# Nanobody interface review: molybdopterin converting factor

The site on molybdopterin converting factor from Sphingomonadales poses a mixed chemical problem. Proline, leucine and alanine lie among tyrosines, serines and acidic residues, so a binder has to cover nonpolar surface while compensating polar groups for the water they lose.

Target sequence: MPRRTWHPSEVELNQSLNVELCGKLADSYGGSVTLDISPSGLPVRELFEAVSSAYPLLAPILAGGRIRACVNETIVPDDAIIRQGDTAALFPPVSGG

Starting nanobody: QVQLQESGGGLVQAGGSLRLSCAASGYISSSDTFAWYRQAPGKEREFVAAIGGRDVTVYADSVKGRFTISRDNAKNTVYLQMNSLKPEDTAVYYCAASVERRGRPTLYWGQGTQVTVSS

Co-folded model of the target and the binder:
């Protein structure tokens, strides 16, 4: 069964992930944004595209490949799953551009 | 529910200009974000430009200085002025709107309009 299938009559509501935006990333939407995630969570490798799609003003800076992410203040592997209750944060480049 | 309809695409010679329009039906506030994306055959969809609240704009590096996004909130319409067009700008251009209600963004897409730039 594809994960993309949604069945409102047998509700498992989308879960909310808070994503902190550090430094200049906060300029457009503030220091925190909300991302809807499936009940099964969101892989870290998909975090940048998910944020870019939901908050398009961030798309060009996220597309550059220079923004770093951590979950619960720890750098995690790309295949780690982010779930509701986790704290995700995006950081601008430390060395400049 | 939001629906988006693009217009203004067509065939233009390199160095030319086109203006795309995207009319939205349904409620969109002045703080919500419109965006333009494009997709060339065989390529992934790529970000082009976005305009958010207080007319804050961002652009992909490949279009900076050539394209200008703007909006008319009274008409619920966003525009993409494309100048100095190049053959690599050839793509289907999609309008998108990121509409936030109660802190939850929903992304709506138009059907696309073809832009073809000949050399």
């Amino acid at each position: 069964m594809p994960r993309r299938t949604w069945h409102p009559s047998e509700v498992e509501l989308n879960q909310s992930l808070n994503v902190e935006l550090c430094g200049k990333l906060a300029d457009s939407y503030g220091g925190s944004v909300t991302l809807d995630i499936s009940p099964s969570g969101l892989p870290v490798r998909e975090l940048f595209e998910a944020v870019s799609s939901a908050y398009p003003l961030l798309a060009p800076i996220l597309a550059g490949g220079r923004i770093r992410a951590c979950v619960n203040e720890t750098i995690v592997p790309d295949d780690a799953i982010i779930r509701q209750g986790d704290t995700a944060a995006l950081f601008p480049p430390v060395s400049g551009g | 529910q939001v629906q988006l309809q693009e217009s203004g695409g067509g065939l233009v010679q390199a160095g030319g200009s086109l203006r795309l329009s995207c009319a939205a039906s349904g409620y969109i506030s002045s703080s919500d974000t419109f965006a333009w994306y494009r997709q060339a055959p065989g390529k992934e969809r790529e970000f082009v430009a976005a305009i958010g609240g207080r007319d804050v704009t961002v652009y992909a590096d490949s279009v900076k200085g050539r394209f200008t996004i703007s909006r008319d909130n009274a008409k619920n319409t966003v525009y993409l002025q494309m100048n100095s067009l190049k053959p690599e700008d050839t793509a289907v251009y999609y309008c998108a709107a990121s509409v936030e209600r109660r802190g939850r963004p929903t992304l709506y897409w138009g059907q696309g309009t073809q832009v073809t730039v000949s050399s």

All structures and binding effects described here were predicted computationally, and none was measured. Numbering is sequential along each chain rather than by an antibody scheme, and residues belong to the nanobody unless assigned to the target. Each step was made on, and compared with, the working design, meaning the best variant up to that point.

## CDR3 and CDR2 along the helical patch

Step 1 put lysine in place of Ser98, and predicted affinity was far lower. This CDR3 serine had hydrogen-bonded to the backbone of target Ala54 and rested against target Pro56. The variant could not be placed reliably on the target, plausibly because a long, charged chain did not fit so close to the backbone.

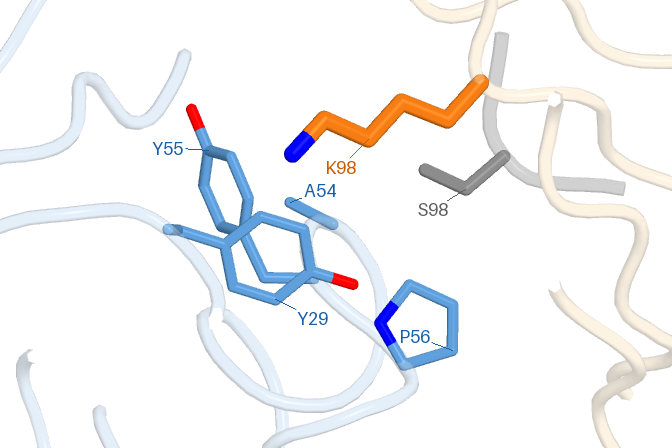
Lysine (orange) in place of Ser98 (gray), with target Ala54, Tyr55 and Pro56 in blue. Only one of the repeated predictions is pictured each time, with dashes for its possible hydrogen bonds; the discussion ignores those that don't recur across predictions.

Aspartate in place of Pro105, in step 2, was predicted to weaken binding greatly. Proline had lain against target Ala54 and Tyr55, and no dependable arrangement emerged for the variant. Stripping water from a carboxylate at this nonpolar contact was probably costly.

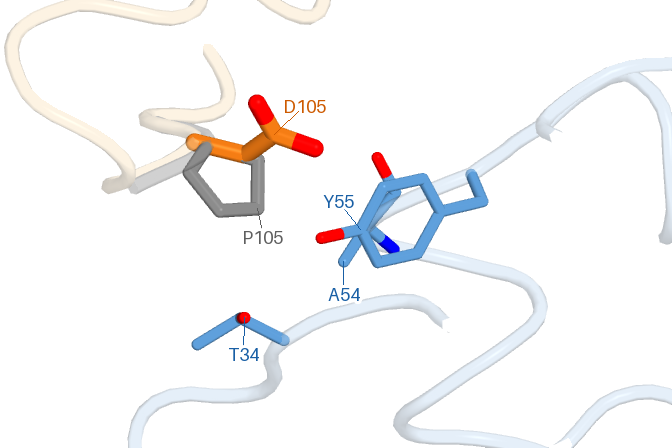
Aspartate in place of Pro105, overlaid on the earlier pose, near target Ala54 and Tyr55.

Step 3 combined leucine in place of Val58 with histidine in place of Pro105, and predicted binding was sharply reduced. Val58, in CDR2, had covered target Leu57 and Pro60, so both edits enlarged residues already in contact. The new geometry was uncertain, and the blame could not be divided.

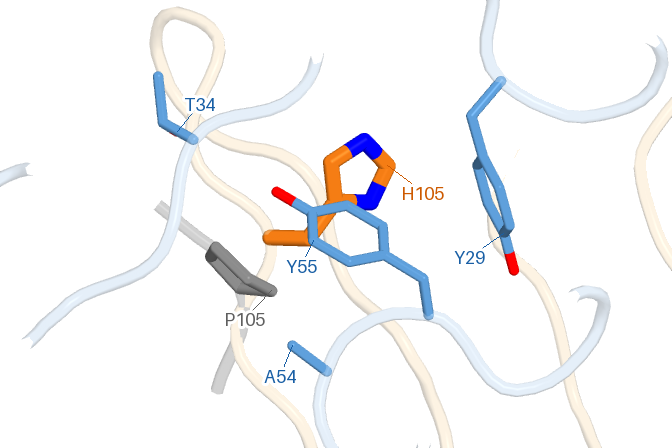
Histidine in place of Pro105, near target Ala54 and Tyr55.

With arginine in place of Val56, step 4 gave higher predicted affinity. Valine had only grazed target Leu57, whereas arginine lay against target Ser28, suggesting that its length reached additional surface. Although Arg104 lost its packing against target Asp36, their salt bridge remained. This variant became the working design.

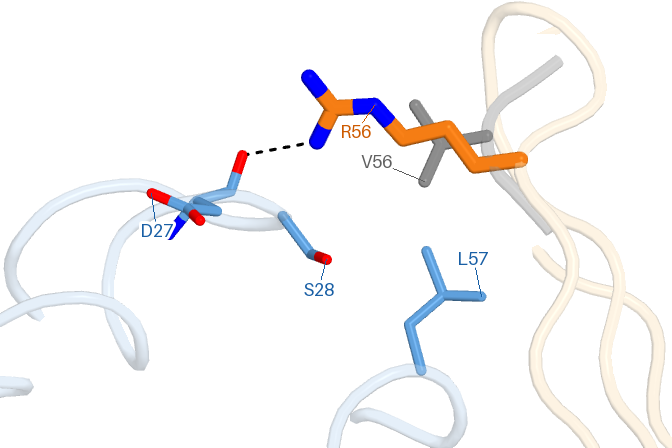
Arginine in place of Val56, with target Asp27, Ser28 and Leu57.

Step 5, with leucine in place of Val58 and valine in place of Leu107, was expected to give a much weaker binder. Leu107 had contacted target Ser53, and the variant had no trustworthy placement. Either shortening that side chain or crowding target Leu57 and Pro60 with Leu58 could have been responsible.

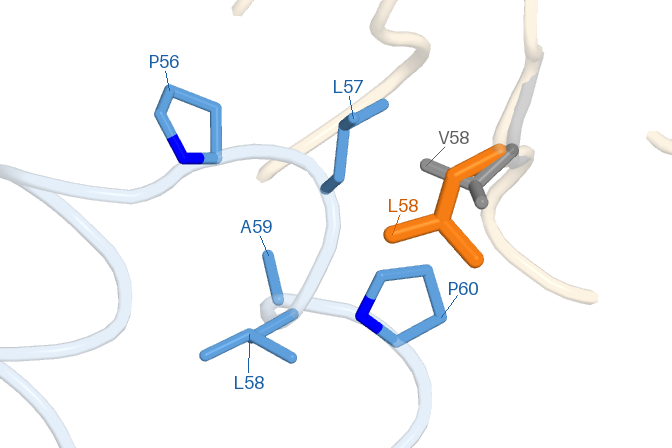
Leucine in place of Val58, overlaid on the earlier pose, near target Leu57 and Pro60.

## The CDR1 and CDR3 flanks

Serine in place of Ala35 lowered predicted affinity in step 6. Both residues touched target Pro56, but framework Phe47 lost its contact with that ring. A hydroxyl may have been a poor match for proline, which offers a hydrocarbon surface and no backbone NH.

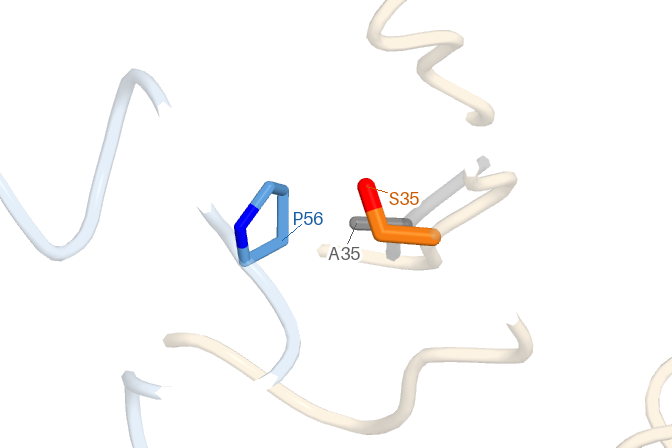
Serine in place of Ala35, beside target Pro56.

Step 7 put valine in place of Pro105, and predicted binding was improved. Valine met the same target residues, Ala54 and Tyr55, so the contacts alone did not explain the gain. It kept the position compact and nonpolar while perhaps relaxing the loop's backbone. The edit joined Arg56 in the working design.

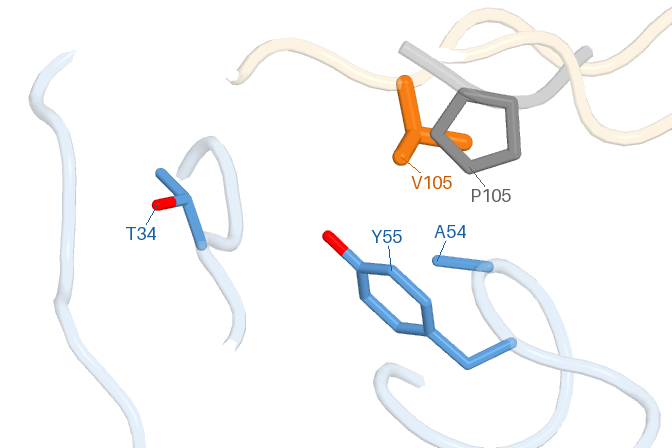
Valine in place of Pro105, with target Thr34, Ala54 and Tyr55.

In step 8, glutamine in place of Tyr108 was predicted to weaken binding. Neither residue made a persistent contact with the target, leaving the cause unclear. The aromatic ring may have helped to support CDR3.

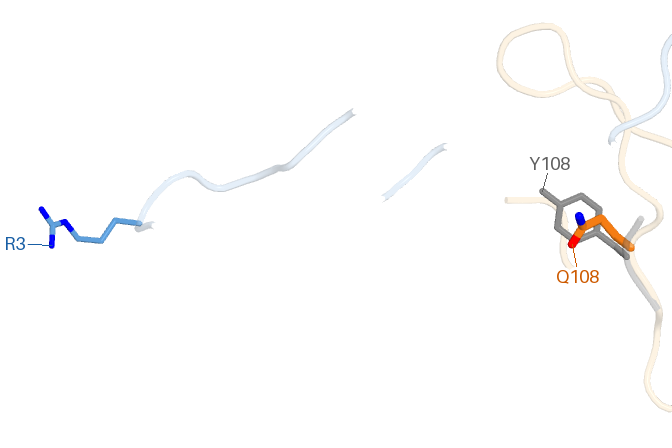
Glutamine in place of Tyr108, with target Arg3.

## Around target Leu57

Serine in place of Gly52, in step 9, left predicted affinity far lower. Glycine had just brushed target Leu57, and the variant's position on the target was unresolved. There may have been no room for a side chain, or CDR2 may have needed glycine's backbone freedom.

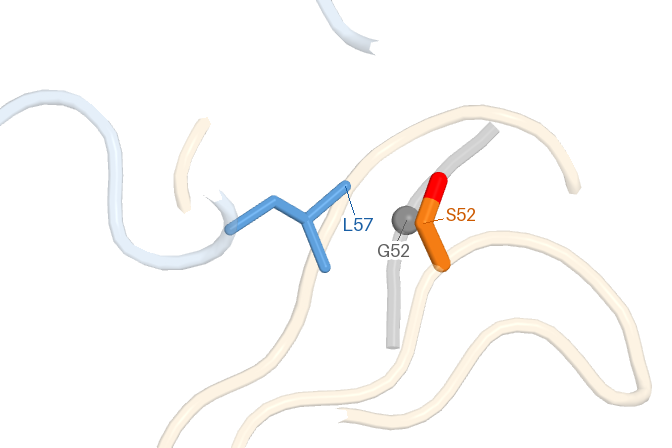
Serine in place of Gly52, beside target Leu57.

Step 10 introduced glutamate in place of Val58, and predicted binding was greatly reduced. Like valine, glutamate lay against target Leu57 and Pro60. The likely cost was a charge held next to hydrocarbon side chains that could not replace its water.

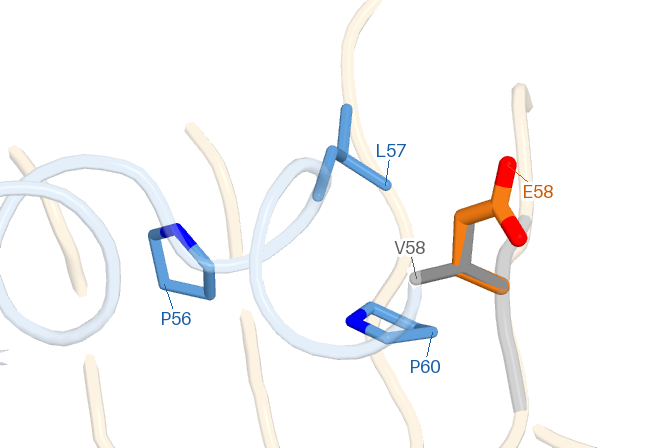
Glutamate in place of Val58, with target Pro56, Leu57 and Pro60.

The step 11 variant, with phenylalanine in place of Gly52, was expected to be a far weaker binder. Glycine's glancing contact with target Leu57 gave way to an uncertain complex. A small polar residue and a large aromatic one had fared alike, which pointed to a need for glycine itself.

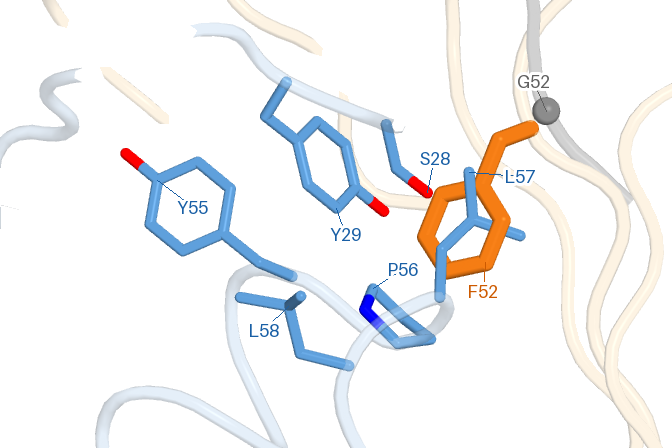
Phenylalanine in place of Gly52, overlaid on the earlier pose, near target Tyr29 and Leu57.

Isoleucine in place of Thr33 made predicted affinity much lower in step 12. Threonine had hydrogen-bonded to target Tyr29 while touching target Pro56 and Leu57. The new contacts could not be assigned with confidence, but isoleucine's bulkier side chain cannot form that bond, a likely source of the loss.

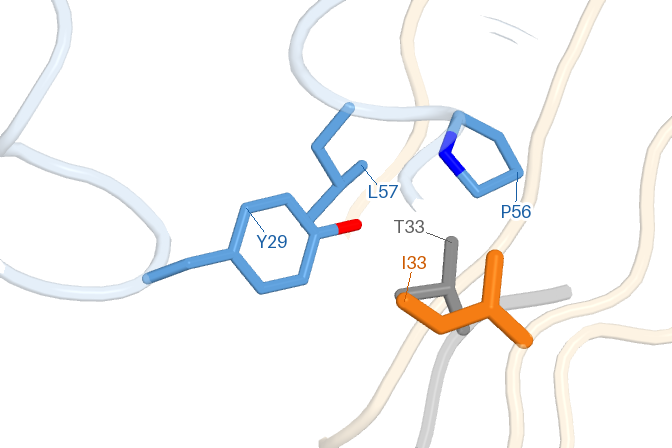
Isoleucine in place of Thr33, with target Tyr29, Pro56 and Leu57.

## The acidic edge and the central prolines

Step 13 put lysine in place of Arg104, and predicted binding was essentially unchanged. Each formed a salt bridge with target Asp36, suggesting that either positive group would serve. The working design kept arginine.

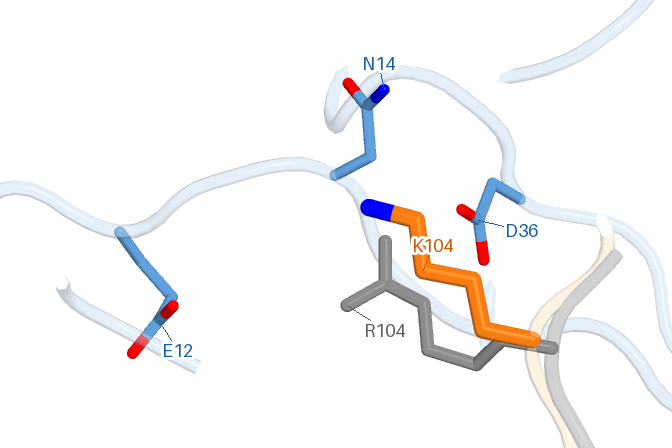
Lysine in place of Arg104, with target Glu12, Asn14 and Asp36.

Methionine in place of Ala50, in step 14, was predicted to weaken binding severely. Alanine's methyl group had sat directly against target Pro56. No reliable complex emerged, probably because the longer chain held the surfaces apart.

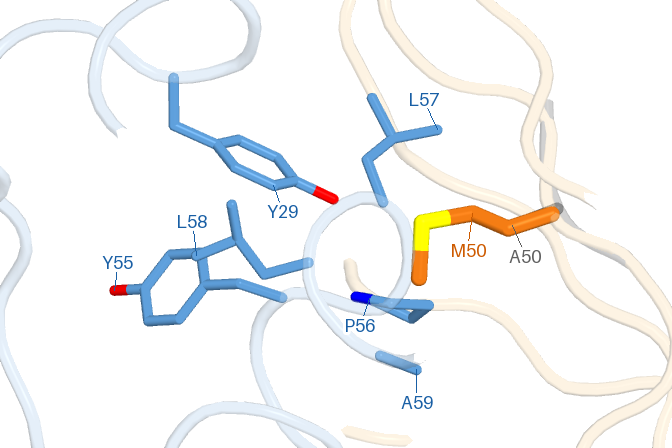
Methionine in place of Ala50, overlaid on the earlier pose, near target Pro56 and Leu57.

Step 15 paired leucine in place of Ala35 with arginine in place of Ser98, and predicted affinity fell steeply. Both original residues had bordered target Pro56, and the variant's placement was doubtful. Crowding around that ring was a reasonable explanation, though neither edit was tested alone.

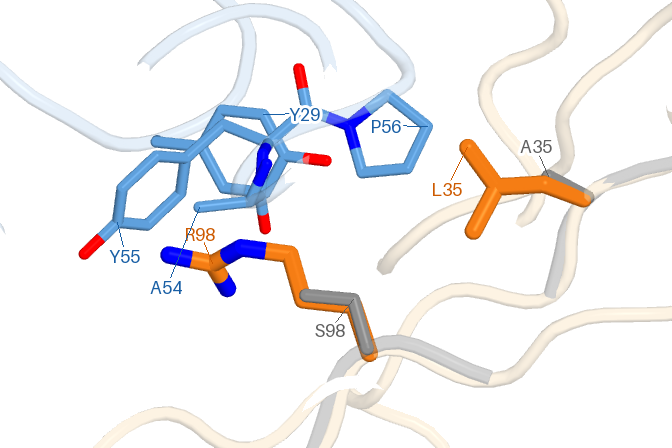
Arginine in place of Ser98 and leucine in place of Ala35, overlaid on the earlier pose, near target Ala54 and Pro56.

With isoleucine in place of Val58, step 16 showed greatly reduced predicted binding. Valine's fit against target Leu57 and Pro60 was replaced by no well-defined arrangement. Isoleucine is also nonpolar and branched, and only one carbon larger, so the space appeared tightly limited.

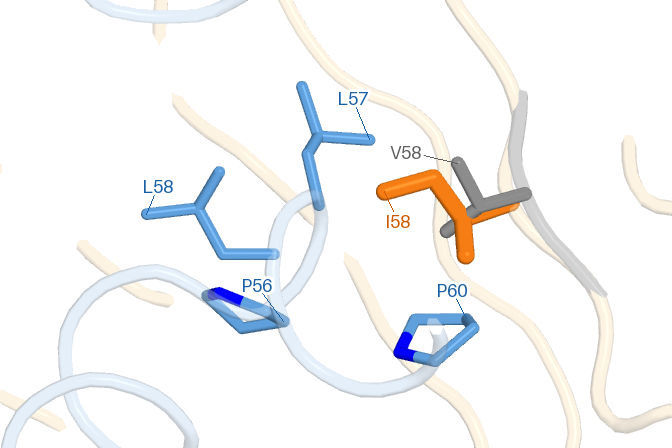
Isoleucine in place of Val58, overlaid on the earlier pose, near target Leu57 and Pro60.

Step 17 brought histidine in place of Gly52 and leucine in place of Arg104, for a far lower predicted affinity. The complex was poorly defined. Leucine could not keep the salt bridge to target Asp36, but steps 9 and 11 suggested that replacing the glycine beside target Leu57 could have been enough.

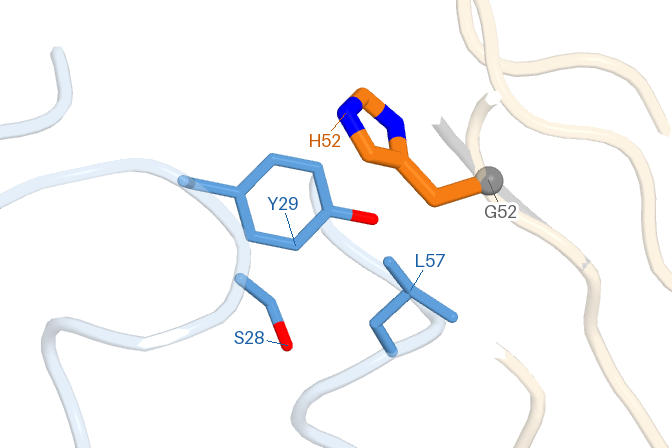
Histidine in place of Gly52, overlaid on the earlier pose, near target Ser28, Tyr29 and Leu57.

## Around target Tyr29 and Ser53

In step 18, aspartate in place of Thr33 and glycine in place of Arg54 were together predicted to strengthen binding. Aspartate kept the hydrogen bond to target Tyr29 and the contact with target Pro56, and it leaned on that tyrosine instead of target Leu57. Neither arginine nor glycine at nanobody position 54 touched the target consistently. Ser98 gained a hydrogen bond to the backbone of target Ser53, while both Ser98 and Phe47 lost contact with target Pro56. Better polar pairing may have helped, but neither edit could be credited separately. Both entered the working design.

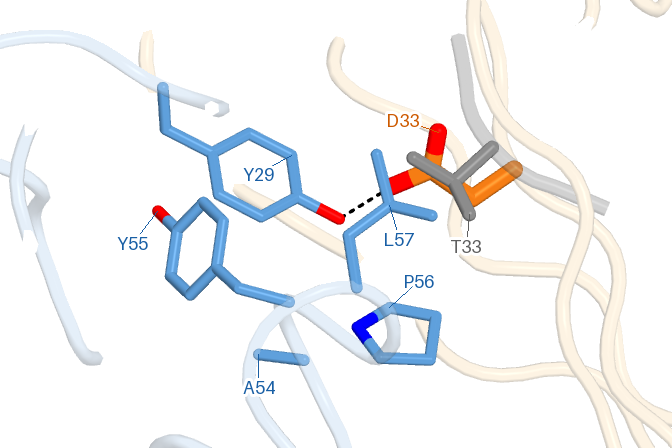
Aspartate in place of Thr33, with target Tyr29, Pro56 and Leu57.

Phenylalanine in place of Leu107, in step 19, was expected to give a weaker binder. The ring kept leucine's contact with target Ser53, but the salt bridge from framework Arg45 to target Glu49 disappeared. The added bulk may have shifted this edge of the interface.

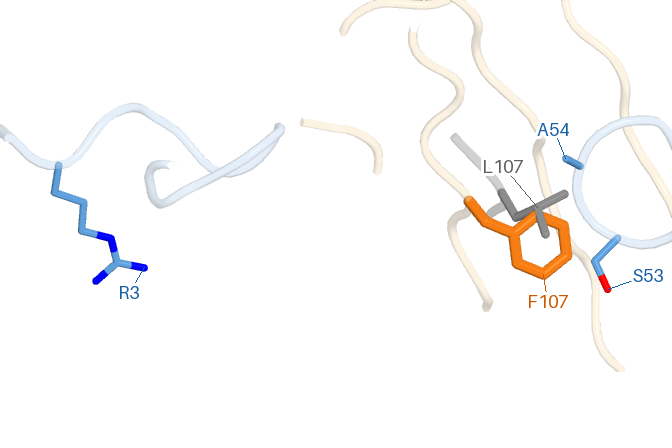
Phenylalanine in place of Leu107, with target Arg3, Ser53 and Ala54.

## The interface as a whole

The highest-ranked variant was that of step 18, carrying Asp33, Gly54, Arg56 and Val105. Its predicted affinity was far higher than that of the starting nanobody, and its interface was modelled with moderate confidence.

Final nanobody: QVQLQESGGGLVQAGGSLRLSCAASGYISSSDDFAWYRQAPGKEREFVAAIGGGDRTVYADSVKGRFTISRDNAKNTVYLQMNSLKPEDTAVYYCAASVERRGRVTLYWGQGTQVTVSS

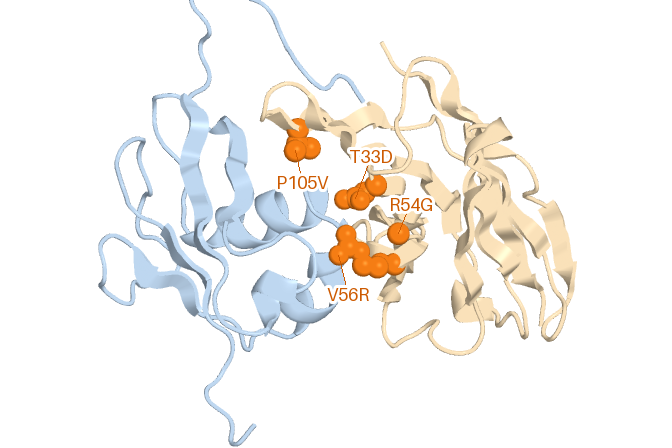
The final complex, with the target pale blue, the nanobody pale orange and side chains that differ from the start as orange spheres.

The predictions favored a close fit of small residues around target Pro56, Leu57 and Pro60: alanine at nanobody positions 35 and 50, glycine at 52 and valine at 58. Against target Ala54 and Tyr55 they preferred a compact nonpolar residue at 105, with valine the best tried.

Around this core they favored a short hydrogen-bonding side chain at 33 for target Tyr29, serine at 98 for the target backbone, and the reach of Arg56 toward target Ser28. Arginine and lysine at 104 paired about equally well with target Asp36. Leu107 and Tyr108 were best retained, even though the tyrosine had no steady partner on the target. The predictions argued against added bulk at the center, any side chain at 52, a purely nonpolar replacement such as isoleucine at 33, and negative charge at 58 or 105.